The target was beta-hydroxyacyl-ACP dehydratase from Chromatiaceae.

Target sequence: MTQQASIKIPADHPAFTGHFPGRPILPGVVLLDEAARCIAGALSLGPEPLWEISRLKFLRPALPGDQLDLRWSTTAAGDIRFRIERAGEALAEGVLRDATP

Starting nanobody, numbered sequentially along the chain: QVQLVESGGGLVQPGRSLRLSCAASGYKFSSSIMAWYRQAPGKQRELVASIFNESDPGYADSVKGRFTISRDNGKNTVYLQMNSLKPEDTAVYYCNVVLRYYWGQGTQVTVSS

Backbone model:
Amino acid sequence: MTQQASIKIPADHPAFTGHFPGRPILPGVVLLDEAARCIAGALSLGPEPLWEISRLKFLRPALPGDQLDLRWSTTAAGDIRFRIERAGEALAEGVLRDATP
Amino acid sequence: QVQLVESGGGLVQPGRSLRLSCAASGYKFSSSIMAWYRQAPGKQRELVASIFNESDPGYADSVKGRFTISRDNGKNTVYLQMNSLKPEDTAVYYCNVVLRYYWGQGTQVTVSS
Repeated sequence: MTQQASIKIPADHPAFTGHFPGRPILPGVVLLDEAARCIAGALSLGPEPLWEISRLKFLRPALPGDQLDLRWSTTAAGDIRFRIERAGEALAEGVLRDATP
Repeated sequence: QVQLVESGGGLVQPGRSLRLSCAASGYKFSSSIMAWYRQAPGKQRELVASIFNESDPGYADSVKGRFTISRDNGKNTVYLQMNSLKPEDTAVYYCNVVLRYYWGQGTQVTVSS
């Protein structure tokens, strides 16, 4: 079963001032962090999961003001497959697992 | 328990090099994204470099071409090679497991005449 959430990238996101003055893009790892937080909340995981990553691709950068669509599904093995899109175009995709002991 | 221990910092003159190391334990290192952050006095902590696998490292614009992140999954260690150091690179450097729940204690880098 596929689940979905929205991610808003605020134009004043703290990640923009330190990395890309003038022409900001969101670092891919910050985008991943936003997505993982949404997934953890939706799945009622503990407050700080130790995420294992078995696959990850960053395809396009997120920009200030972006409204993104996050979709994920959990496999029978417990892997979480996710994809992040902006208006149907993929920005990132991967596979996570909560490995918190 | 997750543990991250940074080392390799010090006082160096501008134009010199340092290599930082971060030894990690207590988790599956090969399935993580590792990052280096830095925090100068009075400033917010900023991302410097990140790595999932050796073919796709990421860098802040201010360090591109001067810094290189790498990892050795056999030693559970991530490195930051810092070349052509500038006074602006002065900061405490922190190793981090991305998704940001586990930080090291930091290692001081000071670039000064």

Every structure and binding outcome described here was computed, and none was measured.

The first step combined Y27E and I33V in CDR1 with L99I in CDR3, and the predicted outcome was a large loss of target engagement. The binder's Y27 had made no steady contact, but its I33 had rested on target V29, I53 and L56, and its L99 on target L32, D33, A36 and W51. The variant could not be placed reliably. Reshaping two hydrophobic contacts may have been responsible, although no substitution could be blamed individually.

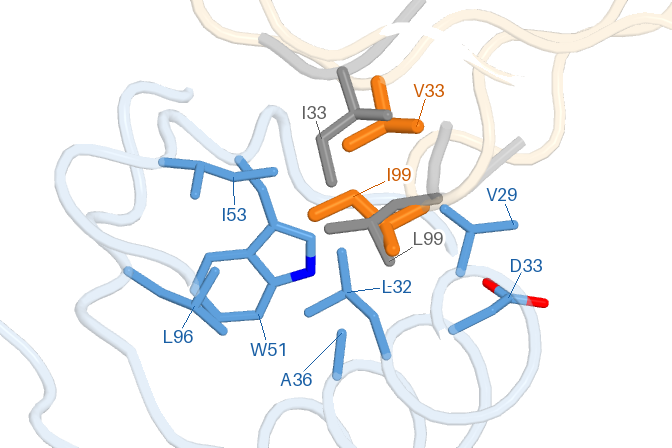
L99I and I33V near target V29, L32, W51 and I53, with old side chains in gray, new ones in orange and target residues in blue. These views use one predicted model apiece and draw its polar contacts as dashes; only those that persist from model to model count as bonds in the text.

After S50I in CDR2, predicted affinity fell far below that of the current lead, still the starting design. The serine had only grazed target V29, and with isoleucine no dependable pose emerged, suggesting little room for a larger, branched side chain.

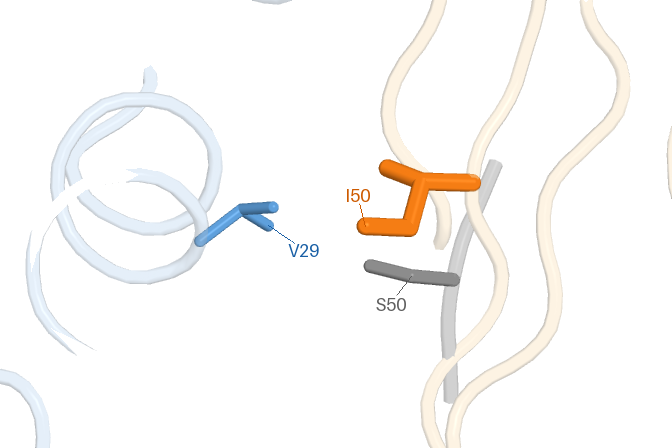
S50I beside target V29.

With Y27L and S50T, the binder was expected to bind less avidly. Its placement was again uncertain. Threonine, like isoleucine, branches close to the backbone and may have fitted poorly beside target V29, but the CDR1 substitution could also have contributed.

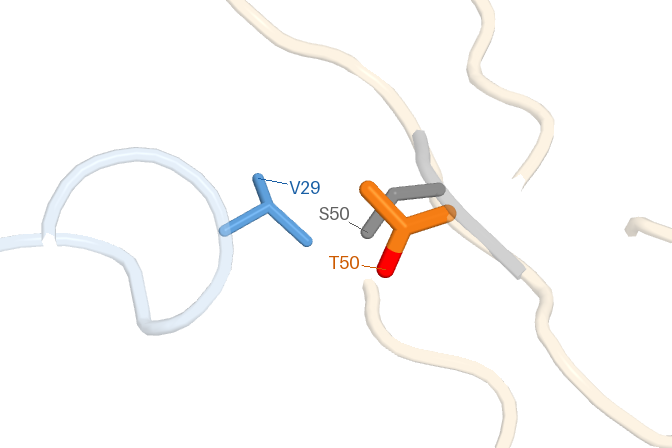
S50T beside target V29.

For Y27G, together with R100S and Y101M in CDR3, the prediction was sharply weaker binding. Of the three original residues, only Y101 had made steady contact, against target E48. No credible complex was obtained, so the cause remained open.

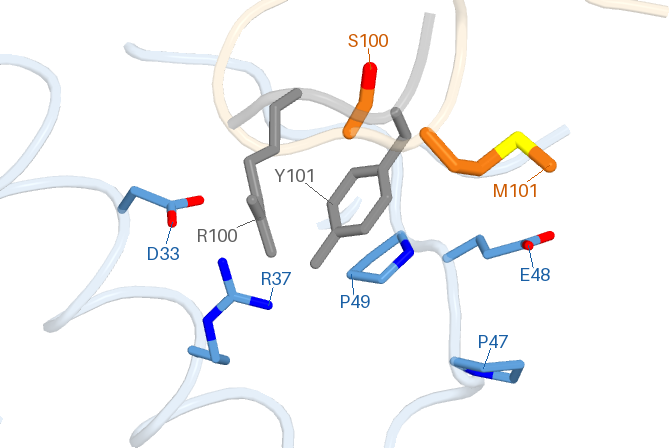
R100S and Y101M near target D33, R37 and E48.

Y101N alone ranked as an upgrade to predicted binding and became the current lead. The asparagine gave up the tyrosine's packing on target loop residue E48, and framework D61 lost its contact with target F20. These losses did not explain the gain, although the aromatic ring appeared dispensable.

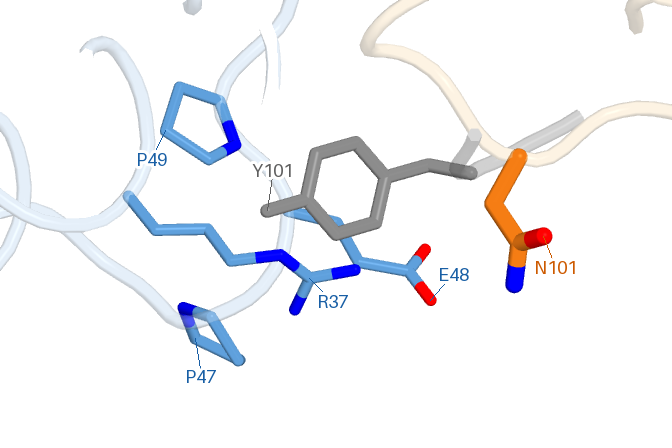
Y101N near target E48 and P49.

The modelled outcome of L99Y was a severe loss of engagement. In the current lead, the leucine lay between the target's helix (L32, D33, A36) and strand (W51, I53). Tyrosine left no trustworthy pose, perhaps because its long, rigid, polar-tipped side chain did not suit this mostly nonpolar pocket.

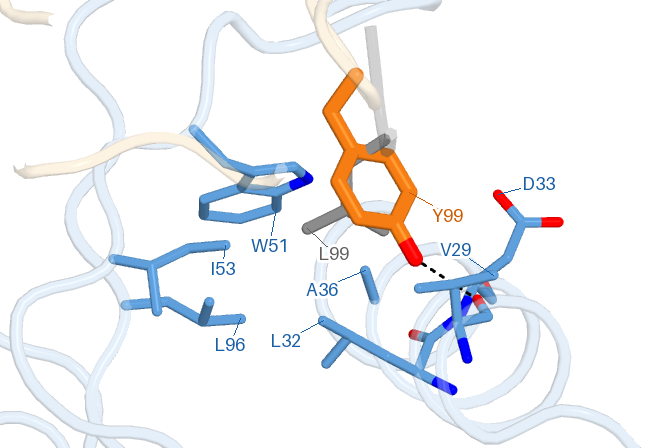
L99Y among target L32, D33, A36, W51 and I53.

After S31R in CDR1 and G58E in CDR2, the binder showed a gain in predicted affinity, and both were carried forward. R31 kept the serine's packing on target E52 and its backbone hydrogen bond with target I53, while adding a salt bridge to that glutamate. Where glycine had made no steady contact, E58 lay against target P27 and hydrogen-bonded to the backbone of target G28, at the start of the helix, where exposed amides commonly welcome a carboxylate. Elsewhere, the binder's I33 gained contact with target V29 and its Q44 left target T17. Either substitution, or both, could have produced the gain.

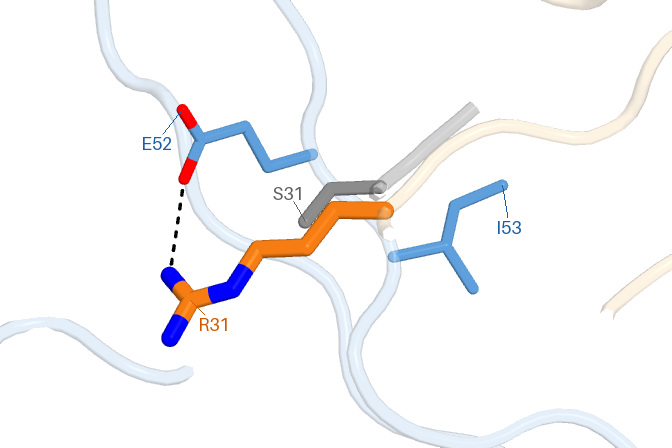
S31R beside target E52 and I53.

With F52I in CDR2, the binder was predicted to bind far less avidly. The phenylalanine had covered target strand residues I53, R55 and L56, whereas isoleucine reached only target L56 and F58. The binder's I33 also lost target V29 and L56, suggesting that the ring had supported neighbouring packing.

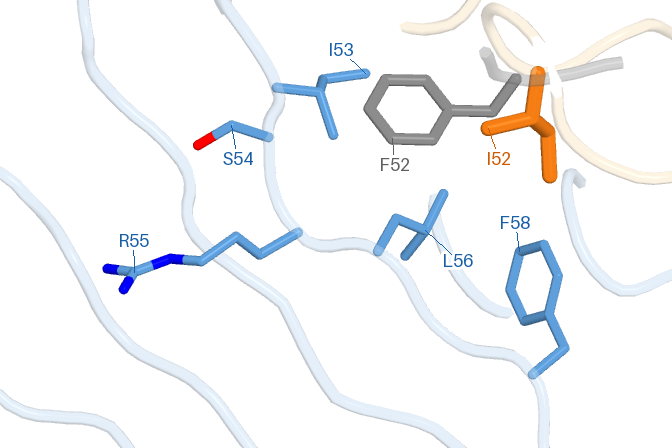
F52I along the target strand from I53 to F58.

For Y59L in CDR2, with V98F and L99I in CDR3, predicted binding was down. Position 59 made no steady contact in either form. The pose shifted, and F98 spread from the valine's sole partner, target V29, into the pocket formerly held by L99, leaving I99 with only target W51. The binder's R100 moved from target L50 to target R37, where like charges probably offset the new packing.

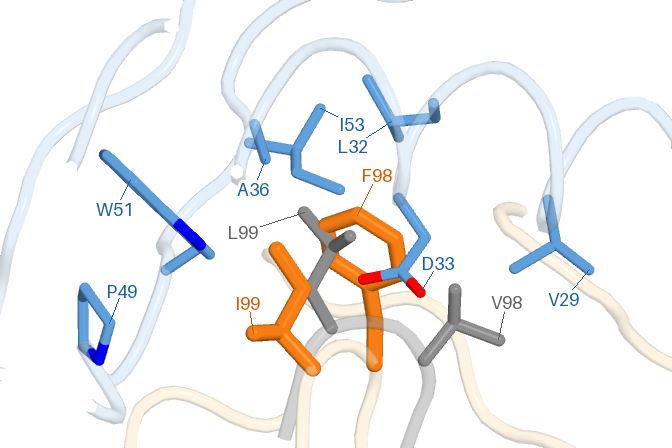
L99I and V98F near target V29, L32, W51 and I53.

The combination of I33Y, S50G and F52L amounted to a downgrade in predicted binding. Y33 retained target V29 and L56 but exchanged target I53 for F58, while G50 lost the serine's light touch on target V29. L52 kept the phenylalanine's partners. The binder's R31 also approached target R97, a possible source of repulsion, but the effects could not be separated.

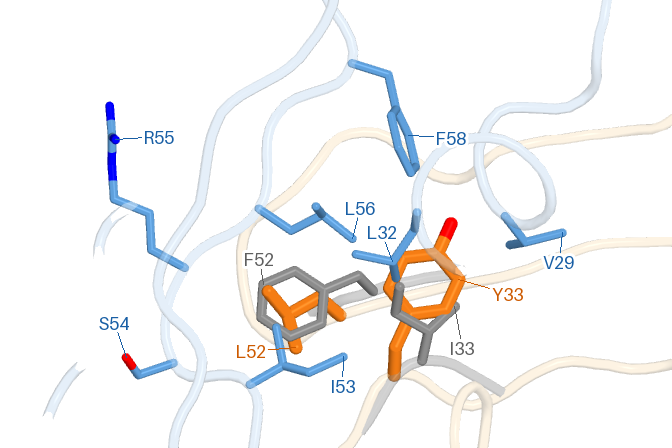
F52L and I33Y near target V29, I53, L56 and F58.

The computed outcome of V98M and N101R was a loss of engagement. Methionine reached only target V29, as valine had. The arginine replaced a glancing contact with target E48 by a position near target R37, and the binder's F52 lost target R55. Repulsion between the arginines was again a plausible contributor.

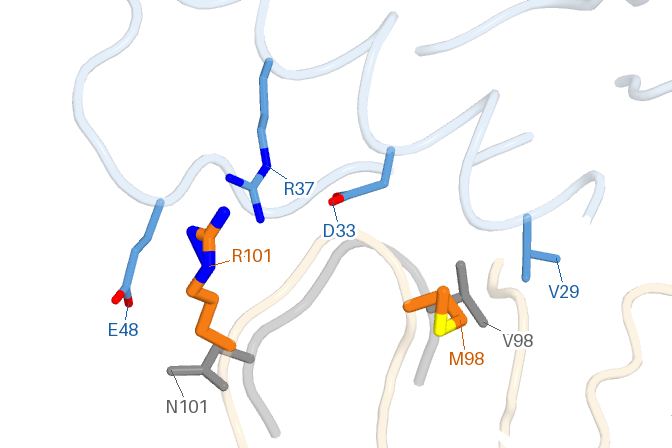
N101R and V98M near target V29, R37 and E48.

After F52L alone, predicted affinity dropped far below that of the current lead. Leucine held target L56 but lost target I53 and R55. It had kept all three alongside I33Y and S50G, so its fit seemed to depend on its neighbours, and in neither setting did the design match the lead.

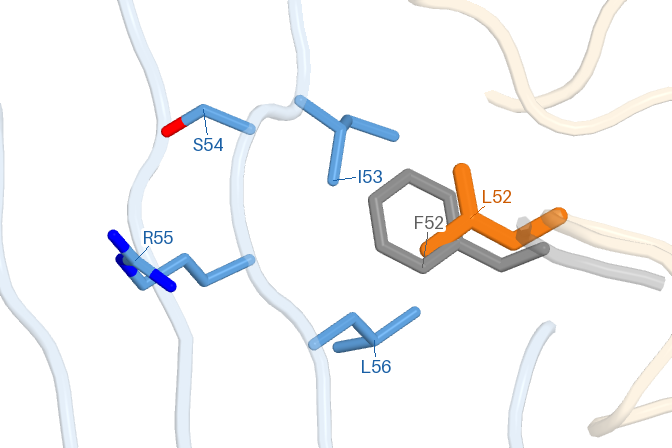
F52L beside target I53, R55 and L56.

With D56N and P57I in CDR2 and Y102S in CDR3, the binder was expected to bind more avidly, and this design became the current lead. The aspartate had merely brushed target F58, whereas N56 packed against target L56 and hydrogen-bonded to its backbone. Unlike a carboxylate, an amide can donate as well as accept hydrogen bonds, which may suit a strand edge. Positions 57 and 102 made no steady contact before or after, although indirect contributions could not be excluded.

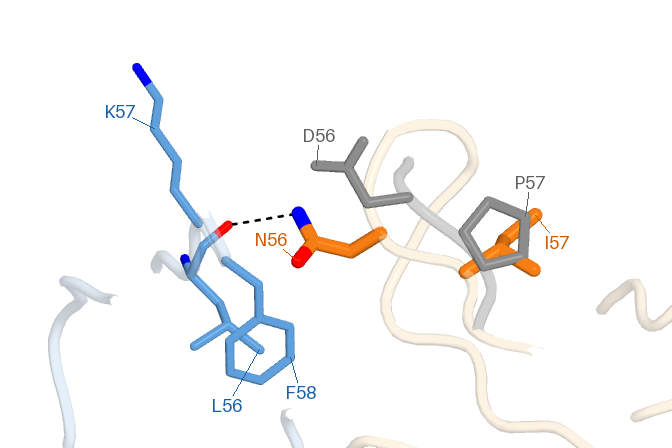
D56N and P57I near target L56, K57 and F58.

For F52Y and L99A, the prediction was weaker binding. Y52 gained a hydrogen bond to the backbone of target I53 but lost target R55, and A99 only skimmed the pocket that leucine had filled. The binder's N56 also stopped packing on target L56. New contacts from its Y27, I33 and L47 apparently did not compensate.

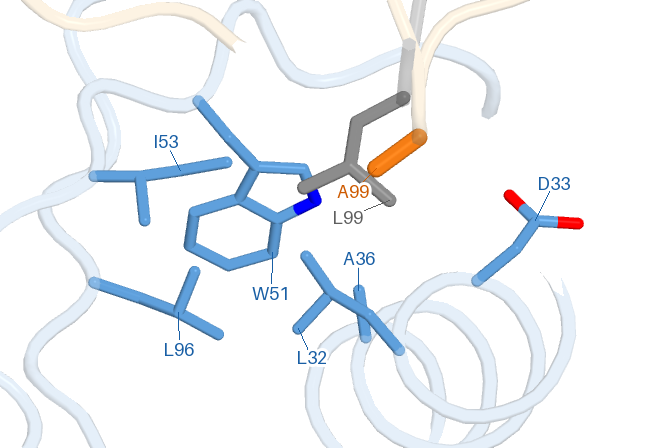
L99A near target L32, D33, A36, W51 and I53.

N56L and E58H together represented a major downgrade to predicted binding. Leucine packed on target L56 and F58 but could not reproduce the asparagine's hydrogen bond. Histidine scarcely reached target P27 and lost the glutamate's bonds to the backbone of target G28 and V29. These polar contacts were probably worth more than the added hydrophobic surface.

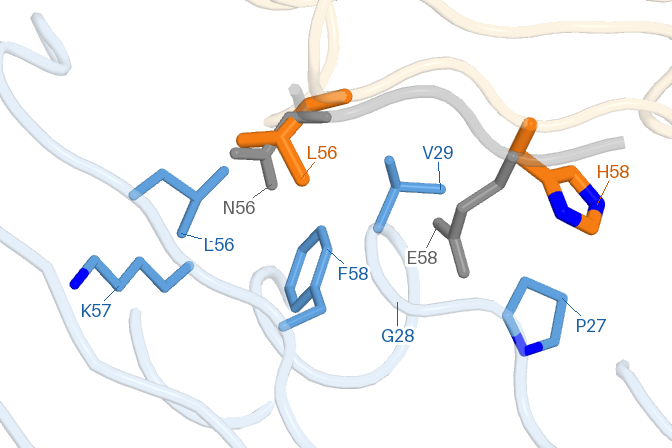
N56L and E58H near target P27, G28, V29, L56 and F58.

The predicted outcome of K28Y and I33Y in CDR1, with V98L in CDR3, was a large loss of engagement. Position 28 remained marginal to target E52. Y33 added target L32 and F58 to its partners, and L98 left target V29 for L32, D33 and W51. The pose shifted: the binder's L99 gained a backbone hydrogen bond to target D33 but lost target L32, and its N56 lost both its packing and its hydrogen bond. The extra bulk seemed to have displaced useful contacts.

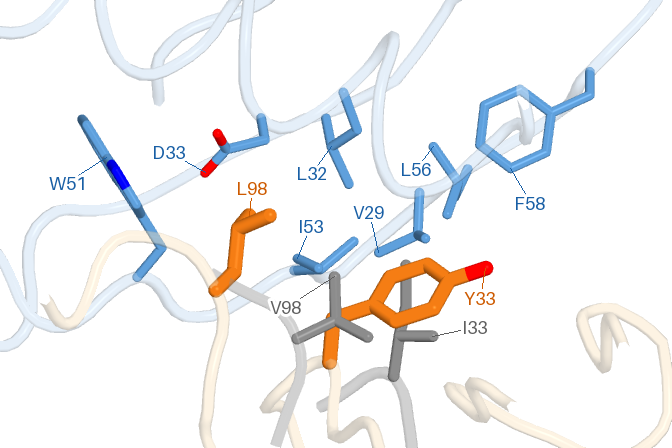
I33Y and V98L near target V29, L32, W51 and L56.

The best design overall therefore carried S31R, D56N, P57I, G58E, Y101N and Y102S. Its interface was modelled with confidence, and its predicted binding was far better than that of the starting design.

Final sequence: QVQLVESGGGLVQPGRSLRLSCAASGYKFSRSIMAWYRQAPGKQRELVASIFNESNIEYADSVKGRFTISRDNGKNTVYLQMNSLKPEDTAVYYCNVVLRNSWGQGTQVTVSS

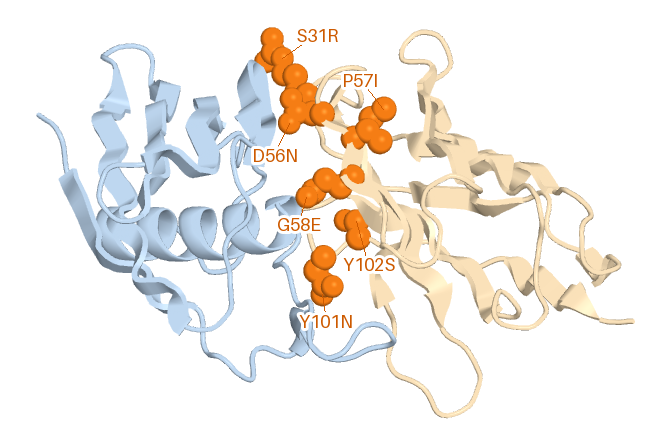
The final complex, with the target in pale blue, the binder in pale orange and side chains that differ from the start as orange spheres.

The predictions favored a closely fitted hydrophobic core between the target's helix and strand. On the binder, this meant leucine at 99 against target L32, A36, W51 and I53, phenylalanine at 52 across target I53, R55 and L56, and compact aliphatic residues, I33 and V98, over target V29. Around that core they favored polar partners, though each arrived with other substitutions: arginine at 31 for target E52, asparagine at 56 for the backbone of target L56, and glutamate at 58 for the backbone of target G28 and V29. The binder's R100 added a hydrogen bond to the backbone of target W51, while framework E46, L47 and D61 met target H19, P27 and F20, respectively.

Serine was preferred at binder position 50, and asparagine over tyrosine at 101. The predictions disfavored replacing F52 or L99, and designs that enlarged positions 33 or 98, brought positive charge near target R37, or gave up the hydrogen bonds at 56 and 58 all fared worse.